# Design review: a nanobody against a DUF7344 domain-containing protein

The target is a DUF7344 domain-containing protein from Halorubrum.

Target sequence: MPNDLSTSDILTVLAERRRRLLLRLLRDARTPLPVTELAERIGEYESGGPESSDPLSIRLRLRHAHLPKLEAAAVVEFDEGKGTVRPARNFDVLVRFLEKVEAGERSRSDR

Starting nanobody (VHH), numbered sequentially along the chain: DVQLQASGGGSVQAGGSLRLSCVASQNISRFFAMGWYRQVPGSQRERVALIEGSTAEYAGSVEGRFTISRDNAKNSIYLQMNNLKPEDSAVYYCRAFRIRSYWGQGTQVTVSS

Predicted structure:
């Protein structure tokens, strides 16, 4: 399997808000983060809004849906022993795309 | 450390307008999202508006009446509140998201019938 992400793969990963939140949290932390902390931060972000979920539900979705997809794309590595997530070799590519979206929005806001 | 300073609250008659401001101690481009929340005594804080990138989202109860905006040059976000109703009376808090979230101190909005 090729190691490079296609444009389609990138768009698929970035389509989900919880995956975008995970990438931003890892970028800003600069250290591996526990899945429990990721779930807590996502819960905080969603709280008071229509998408609000309990922390266990978020943790299960991270563990069974989001992390496997991100690992398959070599975007993150999940250490099952420690329960932590860290950037993998394709992380920087994804973050660069995400940052282009953020920069475009800041540019529009400056009008 | 990040500090957020919310202001612009006050008393207004129903149908009136107010504009809330939130000034950050750091460049707001460092936050991937910012928002406004409100709280009445005895309730949890309710998200009123959120800006993530260029996308703004609103609680159904304020959609069409409130507008969140960002001014990177002034390190500020705003909440323009039009056609205010008594049920909009609350303490309004701004919030910013990075690794952790950060809250402002709150600003009181009181709408009289």
């Amino acid at each position: 399997m090729p190691n490079d992400l296609s444009t389609s793969d990138i768009l698929t990963v970035l389509a989900e808000r919880r995956r975008r939140l995970l990438l931003r949290l890892l970028r800003d932390a600069r250290t591996p983060l526990p899945v429990t902390e990721l779930a807590e931060r996502i819960g905080e972000y969603e709280s008071g809004g229509p998408e609000s979920s309990d922390p266990l539900s978020i943790r299960l979705r991270l563990r069974h849906a989001h992390l496997p997809k991100l690992e398959a794309a070599a975007v993150v590595e999940f250490d099952e022993g420690k329960g932590t997530v860290r950037p993998a070799r394709n992380f920087d590519v994804l973050v660069r795309f995400l940052e282009k979206v953020e920069a475009g929005e800041r540019s529009r806001s400056d009008r | 450390d990040v500090q957020l300073q919310a202001s612009g609250g006050g008393s207004v008659q129903a149908g009136g307008s107010l504009r809330l401001s939130c000034v950050a101690s750091q460049n707001i481009s460092r936050f991937f999202a910012m928002g406004w929340y409100r709280q009445v005594p005895g309730s949890q804080r309710e998200r009123v508006a959120l800006i993530e990138g260029s996308t703004a989202e609103y609680a159904g109860s304020v959609e069409g009446r409130f507008t969140i905006s960002r001014d990177n040059a002034k390190n500020s976000i705003y909440l323009q509140m039009n056609n205010l109703k008594p049920e909009d009376s609350a303490v309004y808090y701004c919030r910013a998201f990075r690794i952790r979230s950060y809250w402002g101190q709150g600003t009181q909005v009181t709408v009289s019938s």

All structures and binding effects described here are predicted by computation, and none is a laboratory measurement.

## 1. E52D

The first candidate carries E52D in the binder's CDR2 and ranks higher than the starting design. E52 forms salt bridges with target R17 and R24 and a hydrogen bond with target Y45. The shorter aspartate gives up R17 but keeps R24 and Y45. Elsewhere, binder Y37 settles against target G48 and G49, binder R95 moves its hydrogen bond from the backbone of target E44 to that of G49, and binder R47 no longer sits close to the like charge of target R17. The benefit may come from this resettling of the interface. The candidate becomes the reference.

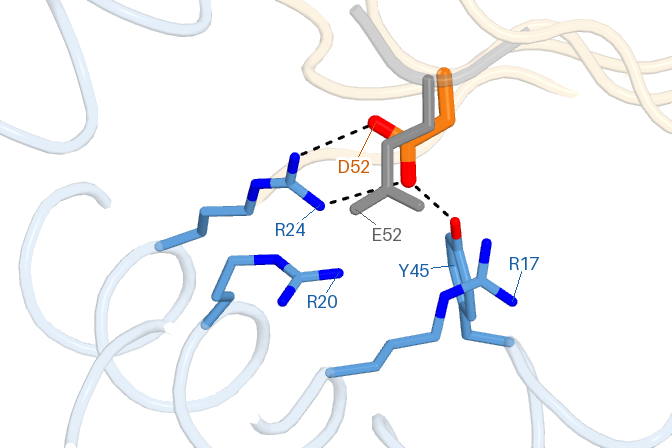
E52D beside target R17, R20, R24 and Y45, with the old side chain in gray, the new one in orange and target residues in blue. Dashes in these pictures mark polar contacts in a single prediction; the text counts only contacts that most of the models share.

## 2. D52M

Placing methionine at the same position, D52M, gives a candidate that ranks far lower. Methionine cannot replace the aspartate's salt bridge to target R24 and is a poor hydrogen-bond partner for target Y45, and the complex can no longer be modelled reliably. Since both glutamate and aspartate support binding in the predictions, the carboxylate appears to be what this site needs. D52 stays.

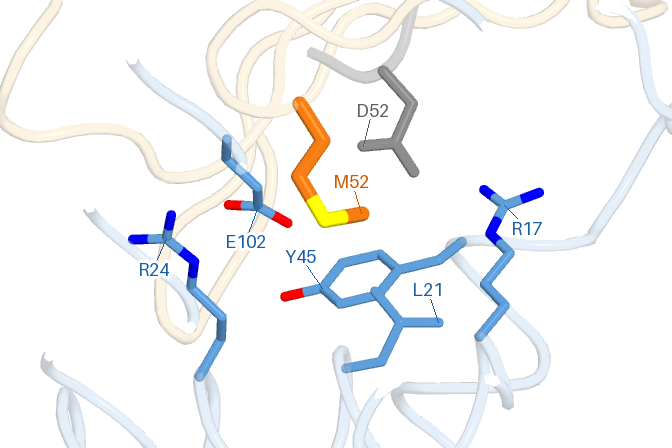
D52M with target R17, L21, R24, Y45 and E102.

## 3. S54V

S54V, also in CDR2, is predicted to be deleterious. The serine rests against target E105. Valine keeps that contact and adds a hydrogen bond to E105 through its own backbone, so the contacts do not explain the decline. A branched, nonpolar group may simply be a poor neighbor for a glutamate. The reference keeps S54.

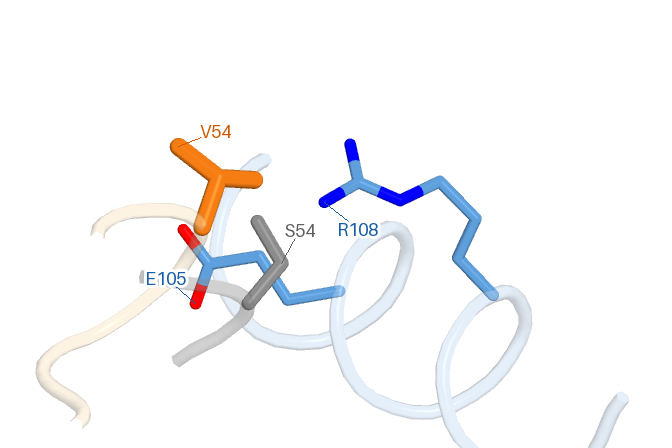
S54V near target E105 and R108.

## 4. L50W

With L50W in CDR2, the candidate ranks about level with the reference. L50 lies against target Y45, and tryptophan preserves this packing while adding a hydrogen bond to the same residue. The binder shifts as well: its F32 leaves Y45 and gains a backbone hydrogen bond to target R24, while its Y37 and R47 rearrange along the target's S47–G49 loop. Gains and losses seem to cancel, and the mutation is not carried forward.

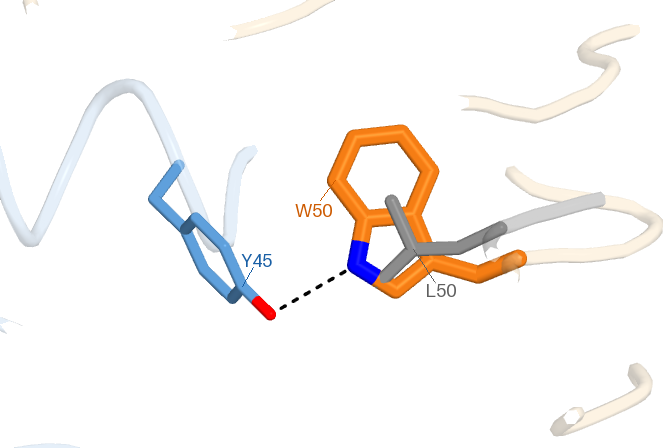
L50W next to target Y45.

## 5. L50A

The L50A candidate is far inferior by the score. Alanine is too short to stay in contact with target Y45, and the pose moves. Binder R47 loses its hydrogen bond to the Y45 backbone and comes close to the positive charge of target R17. A new salt bridge from binder D52 to R17 does not make up the difference. Taken with the tryptophan result, this suggests that position 50 needs enough hydrophobic bulk to reach Y45. The leucine is retained.

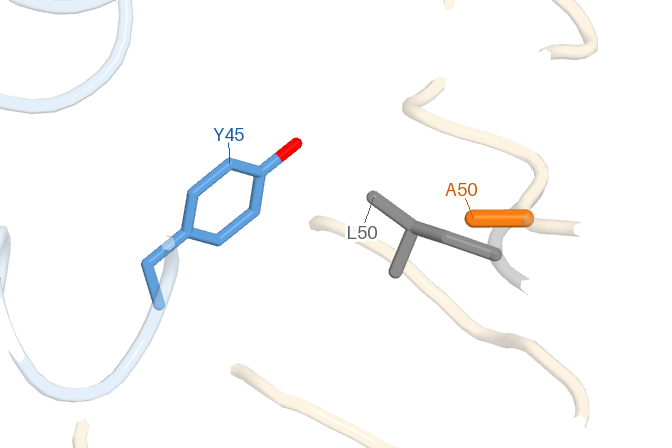
L50A next to target Y45.

## 6. T55I

T55I in CDR2 is predicted to be neutral. The threonine has no persistent contact with the target, and isoleucine only grazes target E105 and R108. The position appears to lie at the rim of the interface, where extra hydrophobic surface finds little to cover. The reference is unchanged.

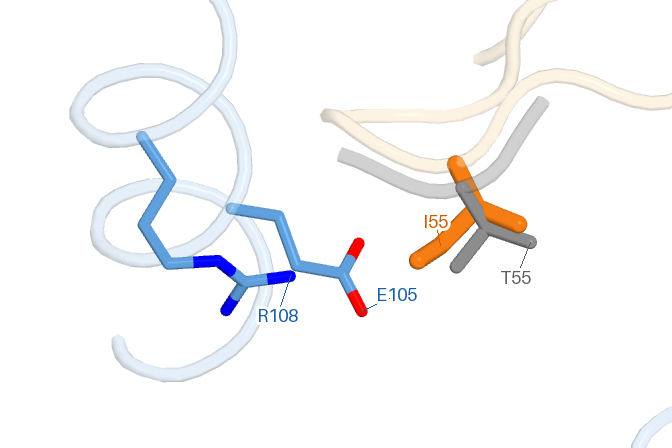
T55I near target E105 and R108.

## 7. F31Y

Adding a hydroxyl in CDR1 with F31Y yields a candidate that ranks lower. Neither phenylalanine nor tyrosine maintains contact with the target, and the only interface change is that binder Y37 comes away from target G48. The contacts offer little explanation, although an indirect effect on the shape of CDR1 is possible. F31 remains.

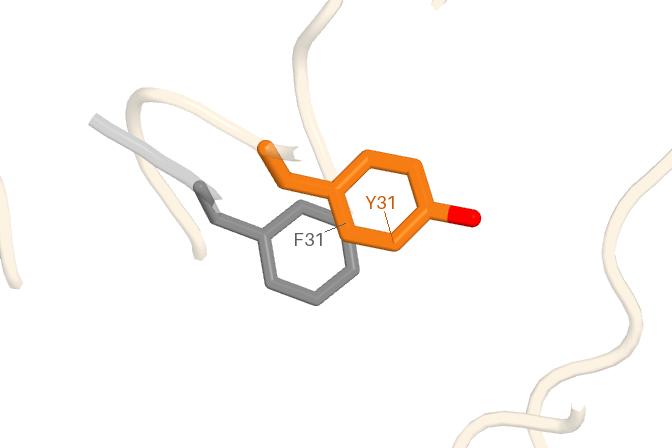
F31Y, with no target residue close enough to be drawn.

## 8. S29L

The CDR1 mutation S29L is predicted to be strongly deleterious. In the reference, S29 only brushes target R106, yet with leucine there is no dependable model of the complex. Losing so light a contact hardly accounts for that. Leucine may crowd the site or disturb the loop's conformation, and the serine is kept.

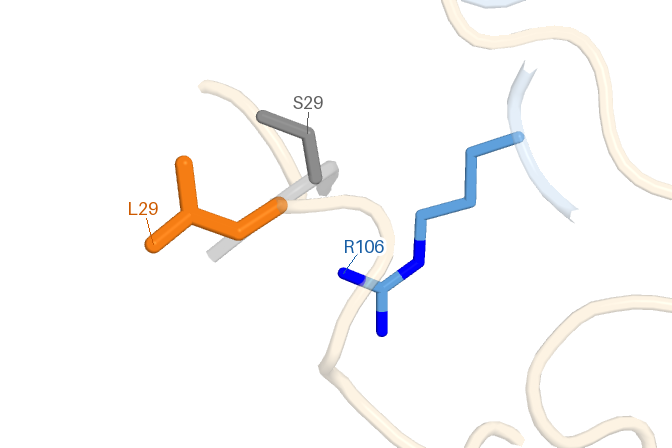
S29L near target R106, with the variant laid onto the reference pose.

## 9. R95K

R95K, at the base of CDR3, is inferior by the score. R95 donates a hydrogen bond to the backbone of target G49, whereas lysine makes only glancing contact with target E44. The binder's hold on the target's G48–P50 loop also loosens, with contacts lost from its Y37, R47 and W103. Binder F97 and S101 gain contacts with E44, but not to any net benefit. Because the charge is unchanged, arginine's reach and hydrogen-bonding geometry probably matter here. R95 stays.

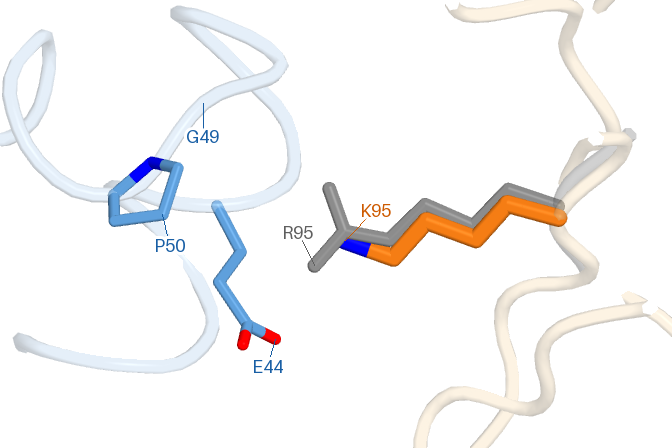
R95K with target E44, G49 and P50.

## 10. R98E

Reversing a CDR3 charge with R98E lowers the ranking. R98 lies against target D28, while the glutamate makes only faint contact with D28 and target L25. The adjacent binder residue I99 also loses its packing with target L25 and L33. A likely reading is that an acid facing D28 is repelled and draws this part of the loop away. The mutation is dropped.

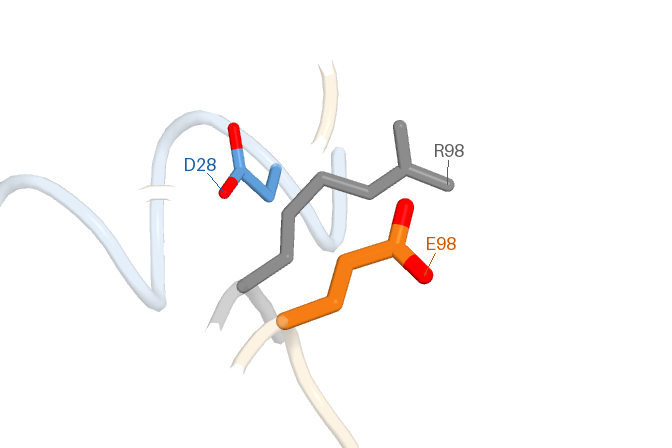
R98E beside target D28.

## 11. E57S

The candidate with E57S in CDR2 ranks below the reference. E57 forms a salt bridge with target R17, and the short, uncharged serine has no lasting contact with the target. Binder Y37 also loses touch with target G48. With D52 no longer reaching R17, E57 is that arginine's remaining acidic partner on the binder, which plausibly explains the cost. E57 is retained.

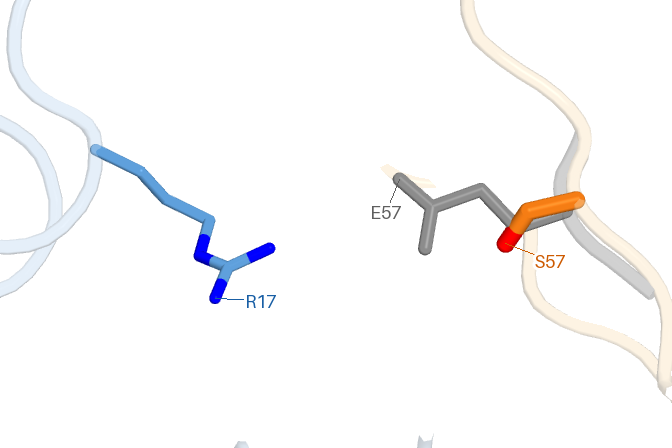
E57S beside target R17.

## 12. F32W

F32W in CDR1 is predicted to be beneficial. F32 sits against target L21, R24 and Y45. Tryptophan keeps L21 and R24, exchanges Y45 for target L25, and forms a hydrogen bond with target D28. The larger ring seems well suited to a helix face that combines leucines and the long stem of an arginine with a nearby acid. The candidate advances even though binder Y37 leaves the target's glycine loop and binder R47 again approaches target R17. It is the new reference, carrying E52D and F32W.

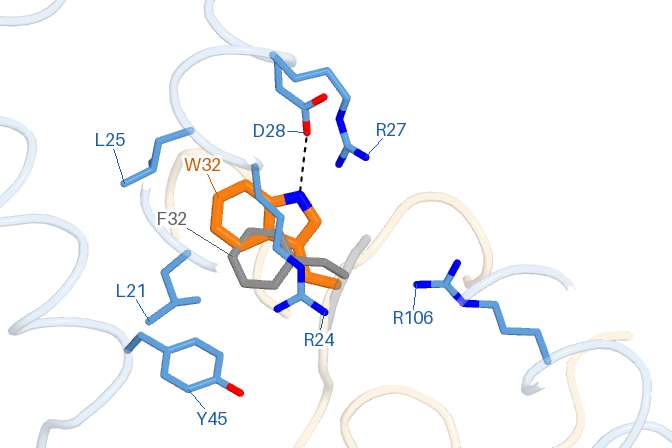
F32W among target L21, R24, L25, R27, D28, Y45 and R106.

## 13. A33V

At the next position in CDR1, A33V ranks far lower. The alanine's methyl group fits against target Y45, and with valine the prediction fails to settle on a trustworthy pose. The space beside Y45 is probably too tight for a branched side chain. A33 stays.

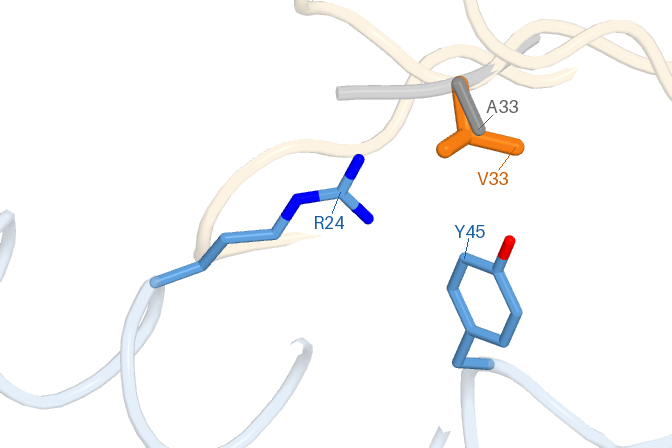
A33V near target R24 and Y45, with the variant laid onto the reference pose.

## 14. I99Y

The I99Y candidate, altered in CDR3, is superior by the score. I99 contacts target D28. Tyrosine instead lies against target L25 and R41 and forms a hydrogen bond with target E37, bridging two target helices. Its ring can cover nonpolar surface while its hydroxyl meets the acid, which likely explains the gain. Elsewhere, binder R47 acquires a salt bridge with target E51, binder S54 bonds to the backbone of target E105, and binder W32 trades its hydrogen bond to D28 for packing. I99Y joins E52D and F32W in the reference.

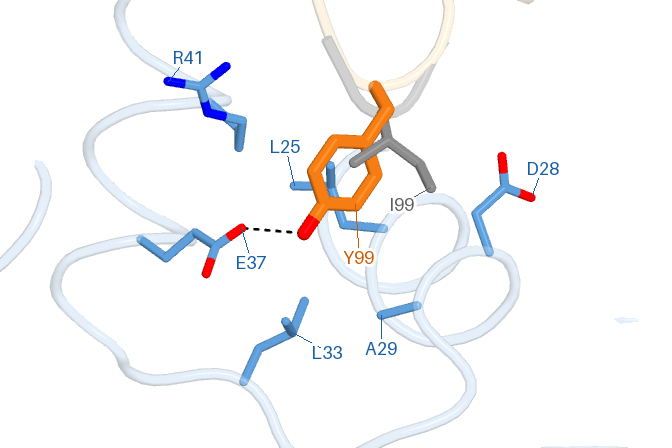
I99Y among target L25, D28, A29, L33, E37 and R41.

## 15. S101R

S101R in CDR3 drops the candidate far below the reference. S101 sits snugly against target E44, hydrogen-bonding through both its side chain and its backbone. Arginine replaces these bonds with a salt bridge to E44, but also presses against the like-charged target R41. Binder R47 meanwhile loses its backbone hydrogen bond to target G48 and its salt bridge to E51. Added bulk and charge repulsion appear to outweigh the new ion pair, so the serine remains.

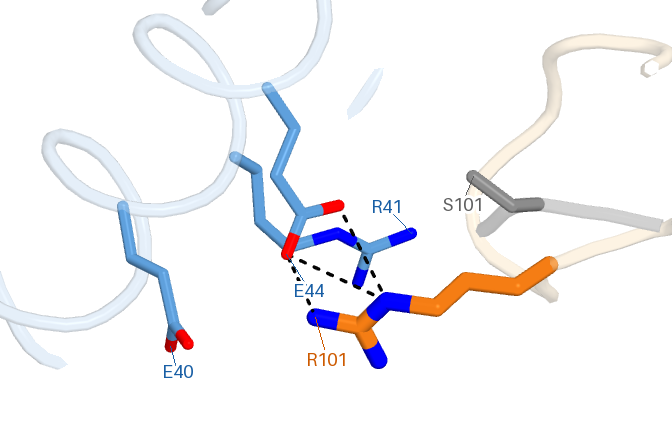
S101R with target E40, R41 and E44, with the reference binder laid onto the new pose.

## 16. S54N

Swapping one polar CDR2 residue for another, S54N, makes no appreciable difference to the ranking. In the current reference, S54 both touches and hydrogen-bonds with target E105, and asparagine keeps only the packing. Those hydrogen bonds therefore seem dispensable. Alongside the earlier valine result, this hints that polarity or shape counts for more here than any particular bond. The reference keeps S54.

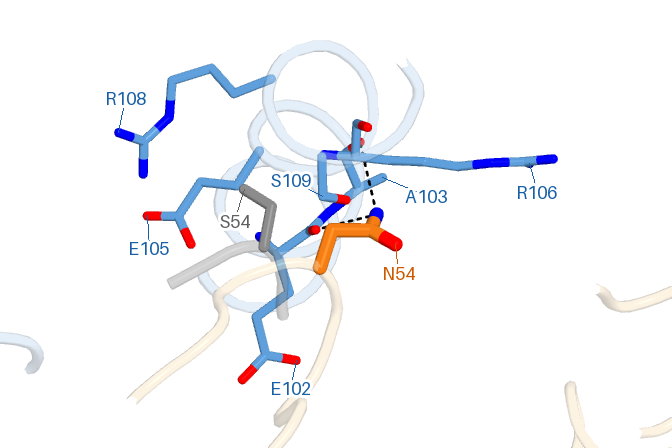
S54N near target E102, A103, E105, R106, R108 and S109.

## 17. S101H

S101H in CDR3 is predicted to be deleterious, though less so than S101R. Histidine still touches target E44 but lacks the serine's hydrogen bonds. Binder R95 loses its contacts with target Y45, and binder F97 comes off E44, while binder W32 and Y99 gain contacts with target D28. Both larger residues at position 101 forfeit the hydrogen bonds to E44, suggesting that serine's small size and hydroxyl are what suit the site. The mutation is not kept.

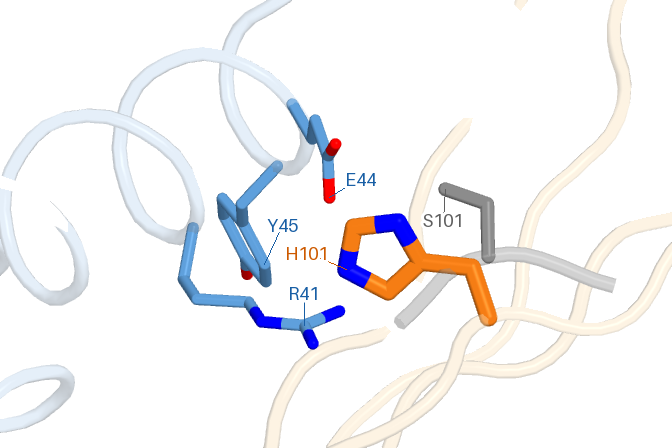
S101H with target R41, E44 and Y45.

## 18. E57W

With E57W in CDR2, the ranking falls steeply. Tryptophan removes the charge that pairs with target R17, and no credible pose emerges for the complex. Serine also removes that charge, with a milder penalty against an earlier reference, so the bulky ring may add a steric problem. E57 stays.

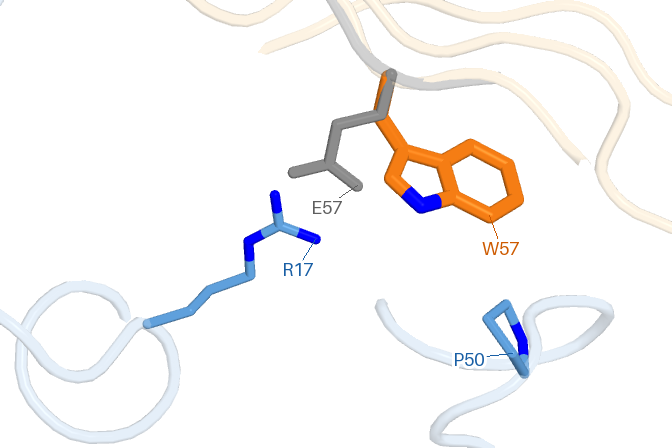
E57W near target R17 and P50, with the variant laid onto the reference pose.

## 19. W32R

The CDR1 mutation W32R makes the candidate far inferior by the score. W32 covers target R24, L25 and D28, and with arginine the binder cannot be placed with confidence. Although an arginine could in principle pair with D28, it gives up the aromatic surface and brings a positive charge toward target R24 and R27. Phenylalanine and tryptophan both fit here, which points to a need for an aromatic ring. The reference keeps W32.

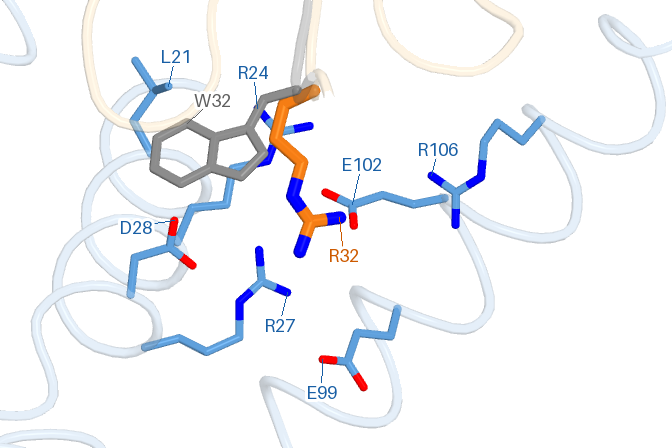
W32R among target L21, R24, R27, D28, E99, E102 and R106, with the variant laid onto the reference pose.

## What the predictions favor for this target

The best design is candidate 14, which combines E52D, F32W and I99Y. It ranks far higher than the starting nanobody, and its interface is predicted with confidence.

Final sequence: DVQLQASGGGSVQAGGSLRLSCVASQNISRFWAMGWYRQVPGSQRERVALIDGSTAEYAGSVEGRFTISRDNAKNSIYLQMNNLKPEDSAVYYCRAFRYRSYWGQGTQVTVSS

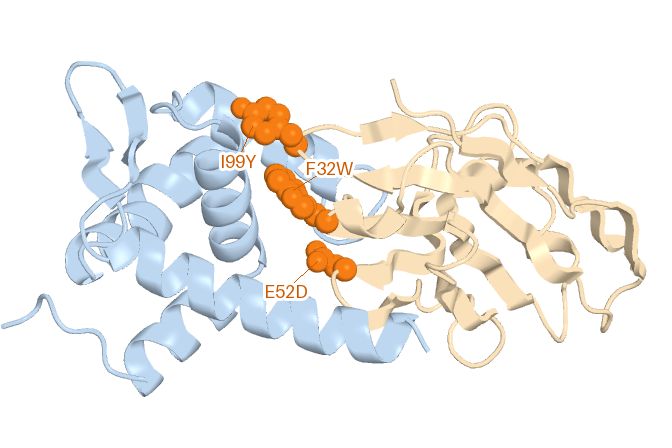
The whole final complex, with the target in pale blue, the binder in pale orange and the side chains that differ from the start as orange spheres.

The predictions favor a close fit around target Y45, with a small residue at binder position 33 and a substantial hydrophobic one at position 50. Binder F97 also lies against Y45, and binder R47 reaches its backbone and the loop beyond, though neither position was varied. At position 95, arginine is preferred to lysine.

Large aromatics are favored on either side of target L25: tryptophan at position 32, across R24 and D28, and tyrosine at position 99, reaching E37 and R41. The preferred charges complement the target, with aspartate at 52 for R24, glutamate at 57 for R17, and arginine at 98 for D28. Serine suits position 101, where it hydrogen-bonds with target E44, while position 54 tolerates serine or asparagine beside target E105.

The predictions argue against removing either CDR2 acid, shrinking position 50, enlarging positions 29, 33 or 101, and placing valine at 54 or tyrosine at 31. They also disfavor new charges that face their own kind on the target, as with glutamate at 98 or arginine at 32 or 101, even when a salt bridge is available nearby.